Reading a binder for a YceI-like domain, one mutation at a time

The target is a lipid/polyisoprenoid-binding YceI-like domain-containing protein from Actinomycetes.

Target sequence: MTPGLTQRLLQSDTAVGSWTLDPARTTVRITHRTLWGMGTVKAAFADVRGGGELRSDHSVAGVITVGAASVDTRHVKRDAHLRGAKFLDVEKHPEIVMTVQSARTSGTALELTGEMAIKGVREPVTLTAEITELTASTLTAHVTGSVDRHRFGVSGNQMGMITGSATVDVDAVFTRV

Starting binder sequence: DDDDDYFELKGKNLTYEDLREIAKKLLKFQGHPDYTEDDVDTVVYYILPGDFAEDAADFLLELLNQ

In silico complex, binder last:
């Protein structure tokens, strides 16, 4: 079933149209290794919104916006540290934006190409999506990838304690507009 | 504040002072003996409440006993 959903998305006209992200069913998670590799910090972002379009020519476009202040690692002092100027600098840069510019099949998955904006810095990124549900009214995707925070000036790393590369893991649920 | 007094690691209750001691020893172990108090607090923020493999948690507790 799942391998066929990617082809149905890009080859079928039944998915054509506009889709809006359902914030209540969408999760955005970021994982860093910390403590020189001995620990892991998992962050979630509760404030997420967005949408996308599947066009009749089978092109895909989308935008997902994340409120940077909503970072939650389940520890108040660490969350405050991450909101600070050395990390996310949320007072000056309240939004993290992922813009999907194209999608193509790669095996059973989609390769999403686009641009990510963090702390006012825009960089091209490639993420991988697995379509896990496609109905007339619901489109669900599991999106993964890796992002190097230093590309965006997120530099609050003393003495190499926190890795530059982060794992991105998004469970996105879209409903038809 | 009960949540600020103790932090559980492998069934042991550690105070914030215990965590600062672990952080200081970890900074020395990693080759940074000239750490500042801010460096120590930063390391503590990443010990609390981290996901650790069993052997990493064991190592952190062992640092406290040195």
């Amino acid at each position: 079933m799942t391998p066929g959903l990617t082809q149905r998305l890009l080859q079928s006209d039944t998915a054509v149209g506009s889709w809006t992200l359902d914030p209540a069913r969408t999760t955005v998670r970021i994982t860093h290794r910390t403590l020189w590799g001995m620990g892991t910090v998992k962050a979630a972002f509760a404030d997420v919104r967005g949408g996308g379009e599947l066009r009749s020519d089978h092109s895909v476009a989308g935008v997902i916006t994340v409120g940077a202040a909503s970072v939650d690692t389940r520890h108040v002092k660490r969350d405050a540290h991450l909101r600070g100027a050395k990390f996310l600098d949320v007072e000056k840069h309240p939004e993290i934006v992922m813009t999907v510019q194209s999608a193509r099949t790669s095996g059973t998955a989609l390769e999403l190409t686009g641009e990510m904006a963090i702390k006012g810095v825009r960089e091209p990124v490639t993420l991988t999506a697995e379509i896990t549900e496609l109905t007339a009214s619901t489109l669900t995707a599991h999106v993964t990838g890796s992002v190097d925070r230093h590309r965006f000036g997120v530099s609050g790393n003393q003495m190499g304690m926190i890795t530059g590369s982060a794992t991105v893991d998004v469970d996105a649920v879209f409903t038809r507009v | 504040d009960d949540d600020d007094d103790y932090f559980e690691l492998k069934g042991k209750n550690l105070t914030y002072e215990d965590l600062r001691e672990i952080a200081k020893k970890l900074l020395k172990f990693q080759g940074h003996p000239d750490y500042t108090e801010d460096d120590v607090d930063t390391v503590v923020y990443y010990i609390l409440p981290g996901d650790f493999a069993e052997d990493a948690a064991d190592f952190l507790l062992e640092l406290l006993n040195q």

Every structure and every outcome described here is a computer prediction, not a laboratory measurement.

What happens if a large aromatic residue becomes an acid? The first variant carries Tyr46Glu. Tyr46 sits in the binder's second helix, where it lies against target Thr34, Leu35, Val41, Arg78, His81, Met161 and Ile162 and hydrogen-bonds to His81.

Result: Tyr46Glu is computed to be unfavorable, so the starting design remains the current lead. The binder shifts in the model. Glu46 now rests against target Leu82, Phe87 and Ile162 and forms a salt bridge with Arg149. A likely reason is that a charged side chain is a poor substitute for an aromatic ring beside so many nonpolar residues, even with a new charge pair.

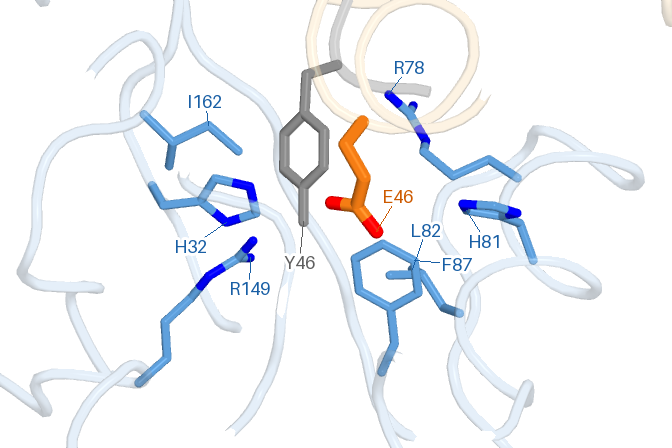
Tyr46Glu, with the old binder laid onto the new pose: old side chain gray, new one orange, and target residues including His81, Leu82, Phe87 and Arg149 blue. Here and below, any dashes link polar atoms that lie close in one sampled model; the description keeps to bonds found in a majority of the models.

Can a longer nonpolar side chain replace a compact one? The next variant carries Val43Met. Val43, also in the second helix, lies against target Met161.

Result: the mutation is computed to be unfavorable, and the current lead is unchanged. The model does not place Met43 with confidence, so its contacts cannot be read. Both residues are nonpolar, which makes size the likelier problem: the longer side chain may not fit where valine does.

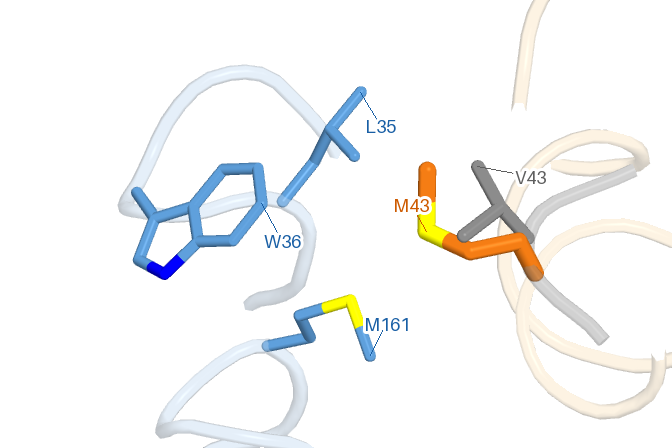
Val43Met, shown with target Leu35, Trp36 and Met161.

What does one added hydroxyl do? This variant carries Phe59Tyr. Phe59 is in the binder's third helix and lies against target Met38.

Result: Phe59Tyr is computed to be favorable and is carried forward, making this variant the current lead. Tyr59 keeps the same neighbor, Met38. Elsewhere, binder Asp38 gains a salt bridge with target Lys86. The contacts at position 59 do not explain the gain; the new charge pair may contribute.

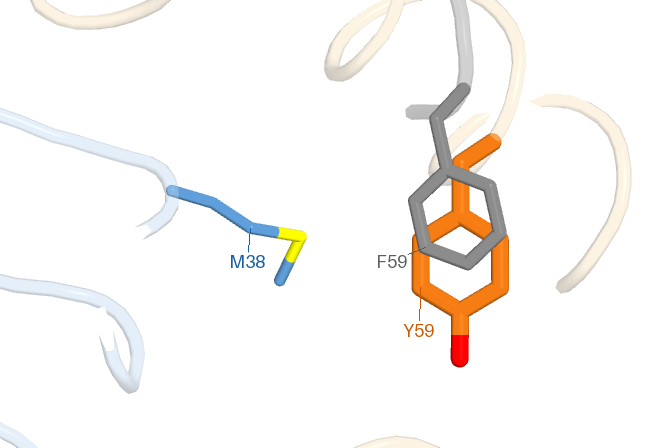
Phe59Tyr, shown with target Met38.

Does the background matter? Tyr46Glu is now tried on the current lead, which contains Tyr59. Here Tyr46 lies against target Thr34, Leu35, Val41, Arg78, Met161 and Ile162.

Result: in this background too, the mutation is computed to be unfavorable, and the current lead stands. Glu46 sits by target Leu82, Phe87 and Ile162, with a salt bridge to Arg149. Other contacts disappear: binder Leu27 leaves Trp36, the His32 side chain loses its hydrogen bond to the backbone of Met159, and the Tyr45 backbone loses its hydrogen bond to Arg78. As before, an acid probably suits this largely nonpolar surface less well than an aromatic ring.

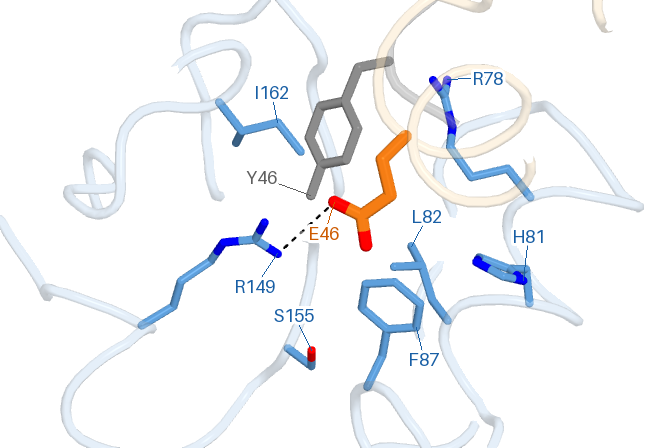
Tyr46Glu on the Tyr59 background, with the old binder laid onto the new pose and target Arg78, Leu82, Phe87, Arg149 and Ile162 among the residues drawn.

Is any ring good enough at position 52? The variant carries Phe52His. Phe52 is in the loop before the third helix, where it lightly touches target Leu35, Met38 and Gly39.

Result: Phe52His is computed to be unfavorable, and the current lead is kept. His52 still grazes Met38 and Gly39, but its contact with Leu35 is gone. Histidine is more polar than phenylalanine, which probably makes it a weaker partner for leucine and methionine.

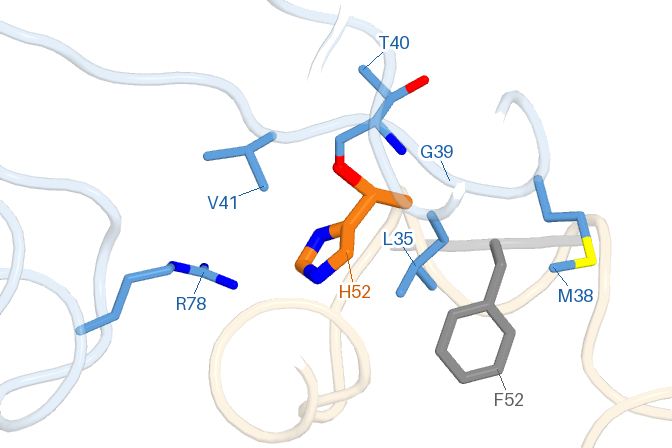
Phe52His, shown with target Leu35, Met38, Gly39, Thr40, Val41 and Arg78.

How do three changes behave together? This variant combines Leu26Ile/Gln30Leu/Ile47Thr. Leu26 and Gln30, in the first helix, both lie against target Trp36. Ile47, in the loop after the second helix, just touches target Leu35.

Result: the combination is computed to be unfavorable, leaving the current lead in place. Ile26 and Leu30 still meet Trp36, and Thr47 reaches both Thr34 and Leu35. The binder shifts, however: Leu27 loses Trp36, His32 loses its hydrogen bond to the Met159 backbone, and Tyr46 trades Thr34 for Leu82 and Phe87. Those losses may matter, but the three mutations cannot be judged separately.

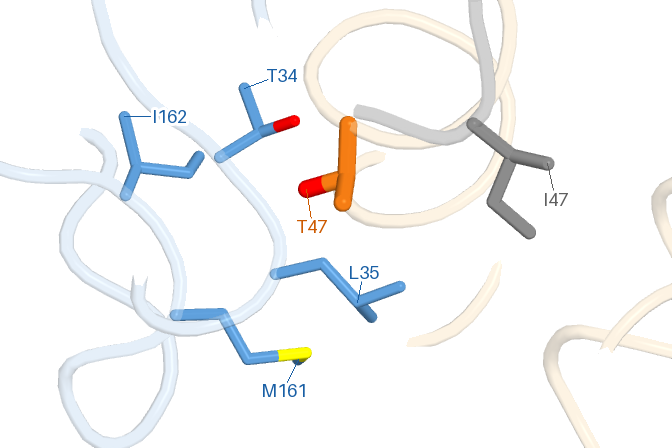
Ile47Thr from the triple variant, with the old binder laid onto the new pose and target Thr34, Leu35, Met161 and Ile162 drawn.

What if position 46 keeps its ring but loses its hydroxyl? The variant carries Tyr46Phe. In the current lead, Tyr46 lies against target Thr34, Leu35, Val41, Arg78, Met161 and Ile162.

Result: removing the hydroxyl is computed to be unfavorable, and the current lead holds. Phe46 keeps all of those neighbors except Leu35. Away from the mutation, binder Asp51 loses its salt bridge with target Arg78. Phenylalanine is less polar than tyrosine, so the hydroxyl may help in this mixed setting, although the model shows no hydrogen bond from it in the current lead.

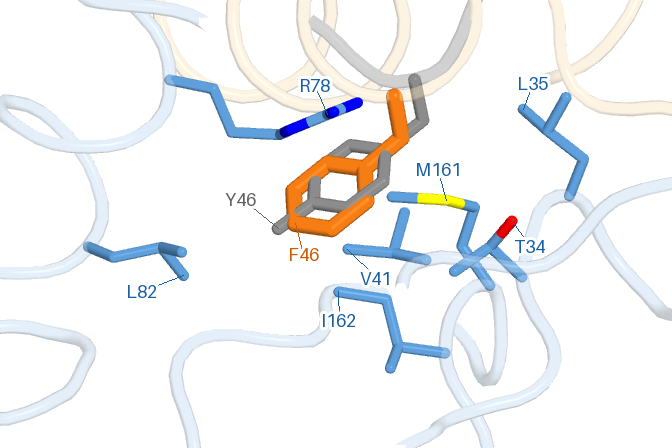
Tyr46Phe, shown with target Thr34, Leu35, Val41, Arg78, Leu82, Met161 and Ile162.

Should a nonpolar loop residue become a charged one? This variant carries Leu48Arg. Leu48 is in the loop after the second helix and lies against target His75.

Result: Leu48Arg is computed to be favorable and joins Tyr59 in the new current lead. Arg48 stays against His75 and adds a hydrogen bond to it. The likely reason is polarity: arginine can bond with histidine as well as touch it, which leucine cannot do.

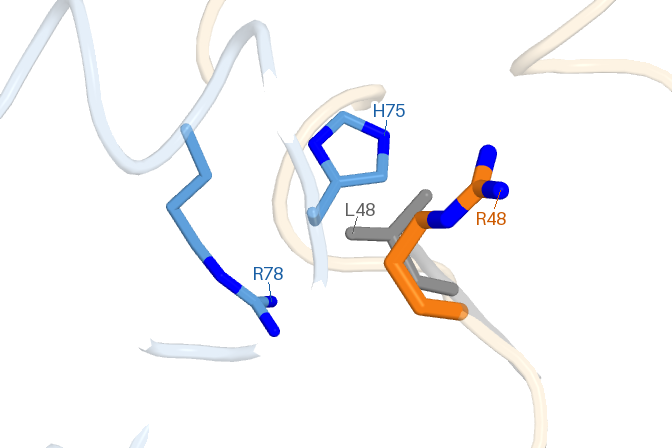
Leu48Arg, shown with target His75 and Arg78.

How much side chain does position 52 need? The variant carries Phe52Ala, which removes the ring that lightly touches target Leu35, Met38 and Gly39.

Result: Phe52Ala is computed to be strongly unfavorable, and the current lead is unchanged. Ala52 still grazes the same three residues, so the list of neighbors does not account for such a large drop. Alanine is much smaller, and the lost nonpolar surface is a plausible cause.

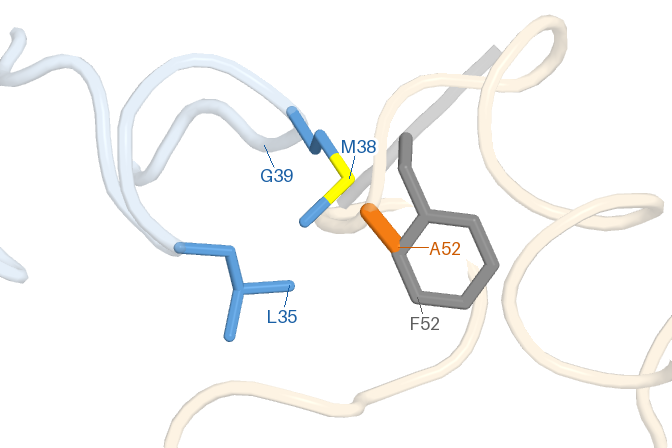
Phe52Ala, shown with target Leu35, Met38 and Gly39.

What follows from changing three neighboring parts of the interface? The variant carries Tyr45Val/Asp51Ser/Phe52Met. Tyr45, in the second helix, lies against target Lys77 and His81, and its backbone hydrogen-bonds to Arg78. Asp51, in the loop, pairs backbone to backbone with Thr40 and forms a salt bridge with Arg78. Phe52 grazes Leu35, Met38 and Gly39.

Result: together these mutations are computed to be strongly unfavorable, so none is carried forward. Val45 touches only Arg78, Ser51 merely grazes Thr40, Val41 and Arg78, and Met52 lightly meets Leu35 and Thr40. Tyr46 gains a hydrogen bond to His81, while Ile47 leaves Leu35. Loss of the Asp51 charge may contribute, since serine cannot form a salt bridge, but the blame cannot be divided.

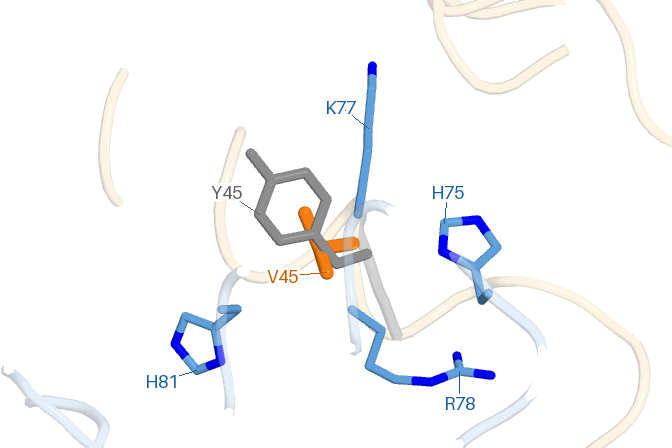
Tyr45Val from the triple variant, shown with target His75, Lys77, Arg78 and His81.

Can a residue with no lasting target contact still matter? The variant carries Pro49Thr, in the loop between the second and third helices. Pro49 makes no steady contact with the target.

Result: Pro49Thr is computed to be strongly unfavorable, and the current lead remains. Thr49 gains a hydrogen bond to target Arg78, and Phe52 settles more firmly against Met38 and Gly39. In exchange, Leu26 leaves Trp36, and Tyr45 loses both Lys77 and its backbone hydrogen bond to Arg78. These losses may contribute, but the contacts do not fully explain so large an effect.

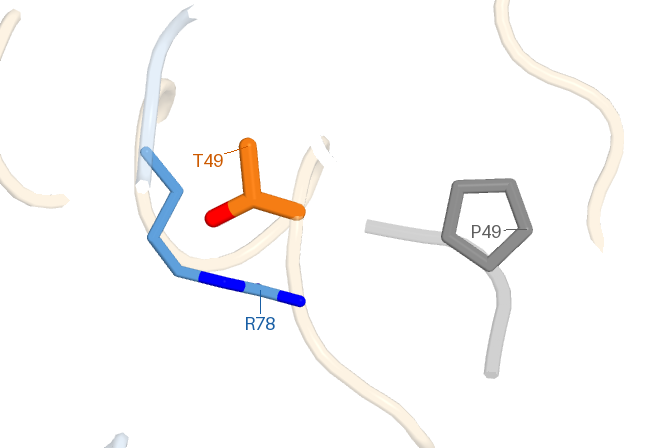
Pro49Thr, with the old binder laid onto the new pose and target Arg78 drawn.

What do two acids and a small polar residue do together? The variant carries Thr42Glu/Tyr46Glu/Gly50Ser. Thr42, in the second helix, lightly touches target His81 and Met161. Tyr46 has the broad set of neighbors already described, and Gly50, in the loop, has no steady target contact.

Result: the trio is computed to be unfavorable and is not adopted. Glu42 forms a salt bridge with target Lys86. Glu46 hydrogen-bonds to Thr34 and stays near Leu35, Met161 and Ile162, but no longer meets Val41 or Arg78. Ser50 grazes several residues from Thr34 to Arg78. The Tyr45 backbone bond to Arg78 and the Arg48 bond to His75 are both lost. An acid at 46 may again suit its nonpolar neighbors poorly, though this variant does not isolate it.

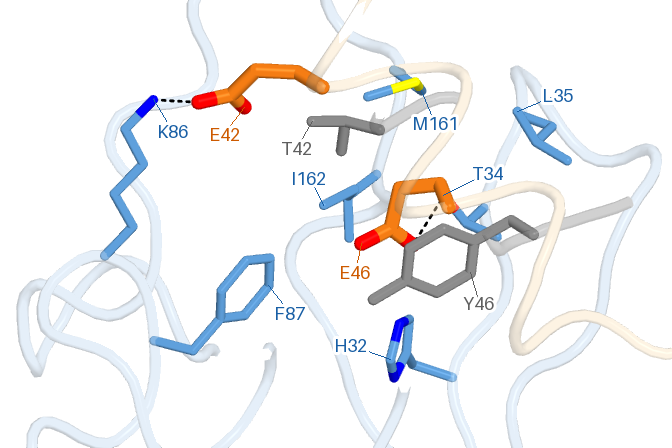
Tyr46Glu and Thr42Glu from the triple variant, shown with target His32, Thr34, Leu35, Lys86, Phe87, Met161 and Ile162.

Is length enough at position 48, or does polarity count? The variant carries Arg48Met. Arg48 lies against target His75 and hydrogen-bonds to it.

Result: Arg48Met is computed to be unfavorable, and Arg48 stays in the current lead. Met48 still lies against His75 but makes no hydrogen bond. Methionine is nonpolar, so losing that bond is the likely cost.

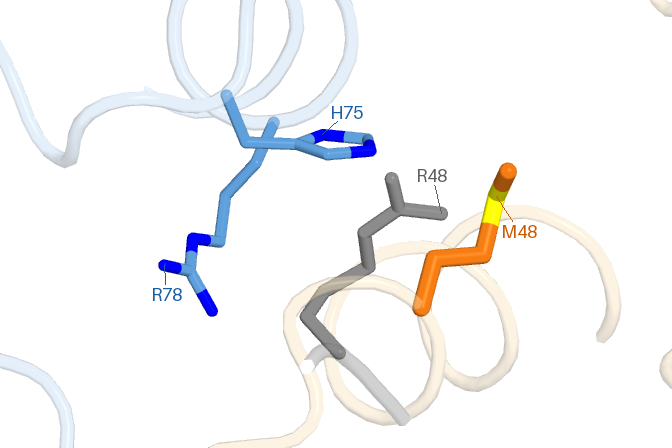
Arg48Met, shown with target His75 and Arg78.

Would a large aromatic residue help at the edge of the second helix's contacts? The variant carries Asp39Tyr. Asp39 lies against target Met159.

Result: Asp39Tyr is computed to be unfavorable, and the current lead stands. Tyr39 keeps Met159 and its side chain adds a hydrogen bond to the backbone of Gln158. The contacts do not explain the outcome; the added bulk may carry a cost they do not show.

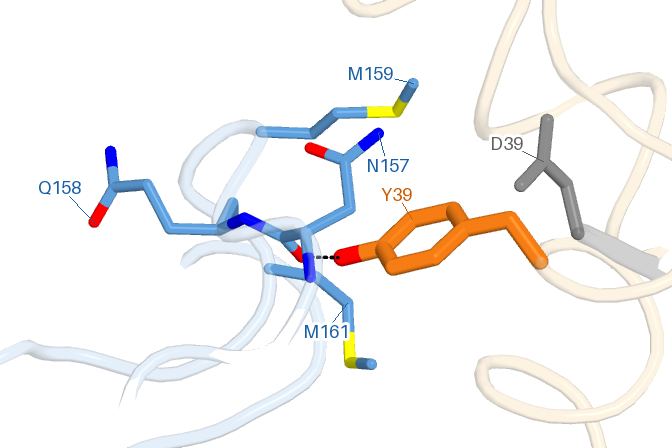
Asp39Tyr, shown with target Asn157, Gln158, Met159 and Met161.

What if three polar positions change at once? The variant carries Asp2Tyr/Asp39Gln/Thr42Glu. Asp2, in the loop near the start of the chain, grazes target Lys77. Asp39 lies against Met159, and Thr42 lightly touches His81 and Met161.

Result: the combination is computed to be favorable, and all three mutations are carried forward. Tyr2 lies against Arg74 and Val76, and Gln39 meets Asn157 and Met159. Glu42 hydrogen-bonds to Asn157 and touches His81, Phe87, Met159 and Met161. Binder Asp38 also bonds to Asn157. The larger side chains probably help by reaching more of the target, but their separate shares are unknown.

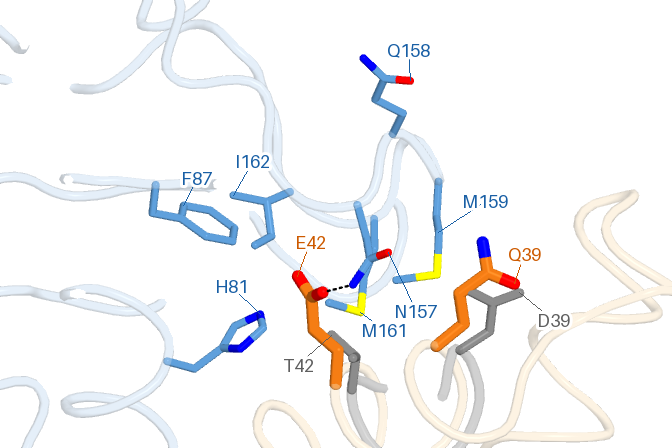
Thr42Glu and Asp39Gln from the triple variant, shown with target His81, Phe87, Asn157, Gln158, Met159, Met161 and Ile162.

This last variant is the overall best. It differs from the starting design by Asp2Tyr/Asp39Gln/Thr42Glu/Leu48Arg/Phe59Tyr, and is computed to be strongly favorable relative to it.

Final binder sequence: DYDDDYFELKGKNLTYEDLREIAKKLLKFQGHPDYTEDQVDEVVYYIRPGDFAEDAADYLLELLNQ

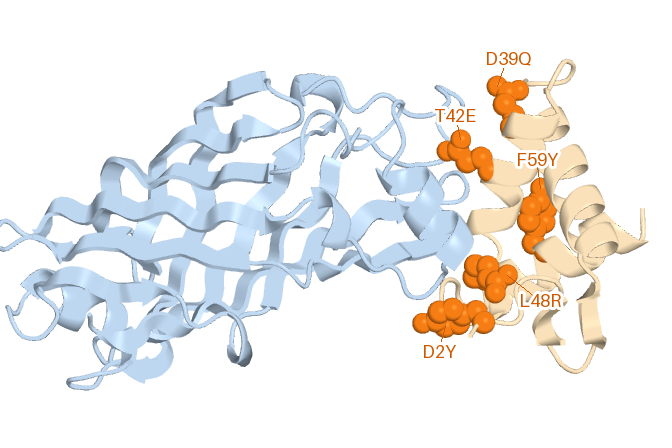
The whole final complex, with the target pale blue, the binder pale orange, and the side chains that differ from the start shown as orange spheres.

What, then, does this target want from a binder? The predictions favor a tyrosine at position 46, set among target Thr34, Leu35, Val41, Arg78, Met161 and Ile162. Phenylalanine is predicted to be worse there, and glutamate fails alone in two backgrounds, so an acid is best avoided. Position 52 favors phenylalanine beside Leu35 and Met38: histidine and alanine both lose out, while methionine was tried only in a combination.

Next to target His75, position 48 favors arginine, which can hydrogen-bond, over leucine or methionine. Position 59 favors tyrosine over phenylalanine near Met38, for reasons the contacts leave open. Valine is preferred to methionine at 43, and proline to threonine at 49, a reminder that a residue without steady target contact can still matter.

Around target Asn157 and Met159, the predictions favor Gln39 and Glu42 together with Tyr2, but only as a set. Tyrosine at 39 is unfavorable, and Glu42 also appears in an unfavorable trio containing Tyr46Glu, so its own value is unsettled. Leu26, Leu27 and Gln30 line target Trp36 in the final model, and Tyr45 and Asp51 engage Arg78. No mutation isolates any of these five, so keeping them is a cautious choice rather than a tested rule.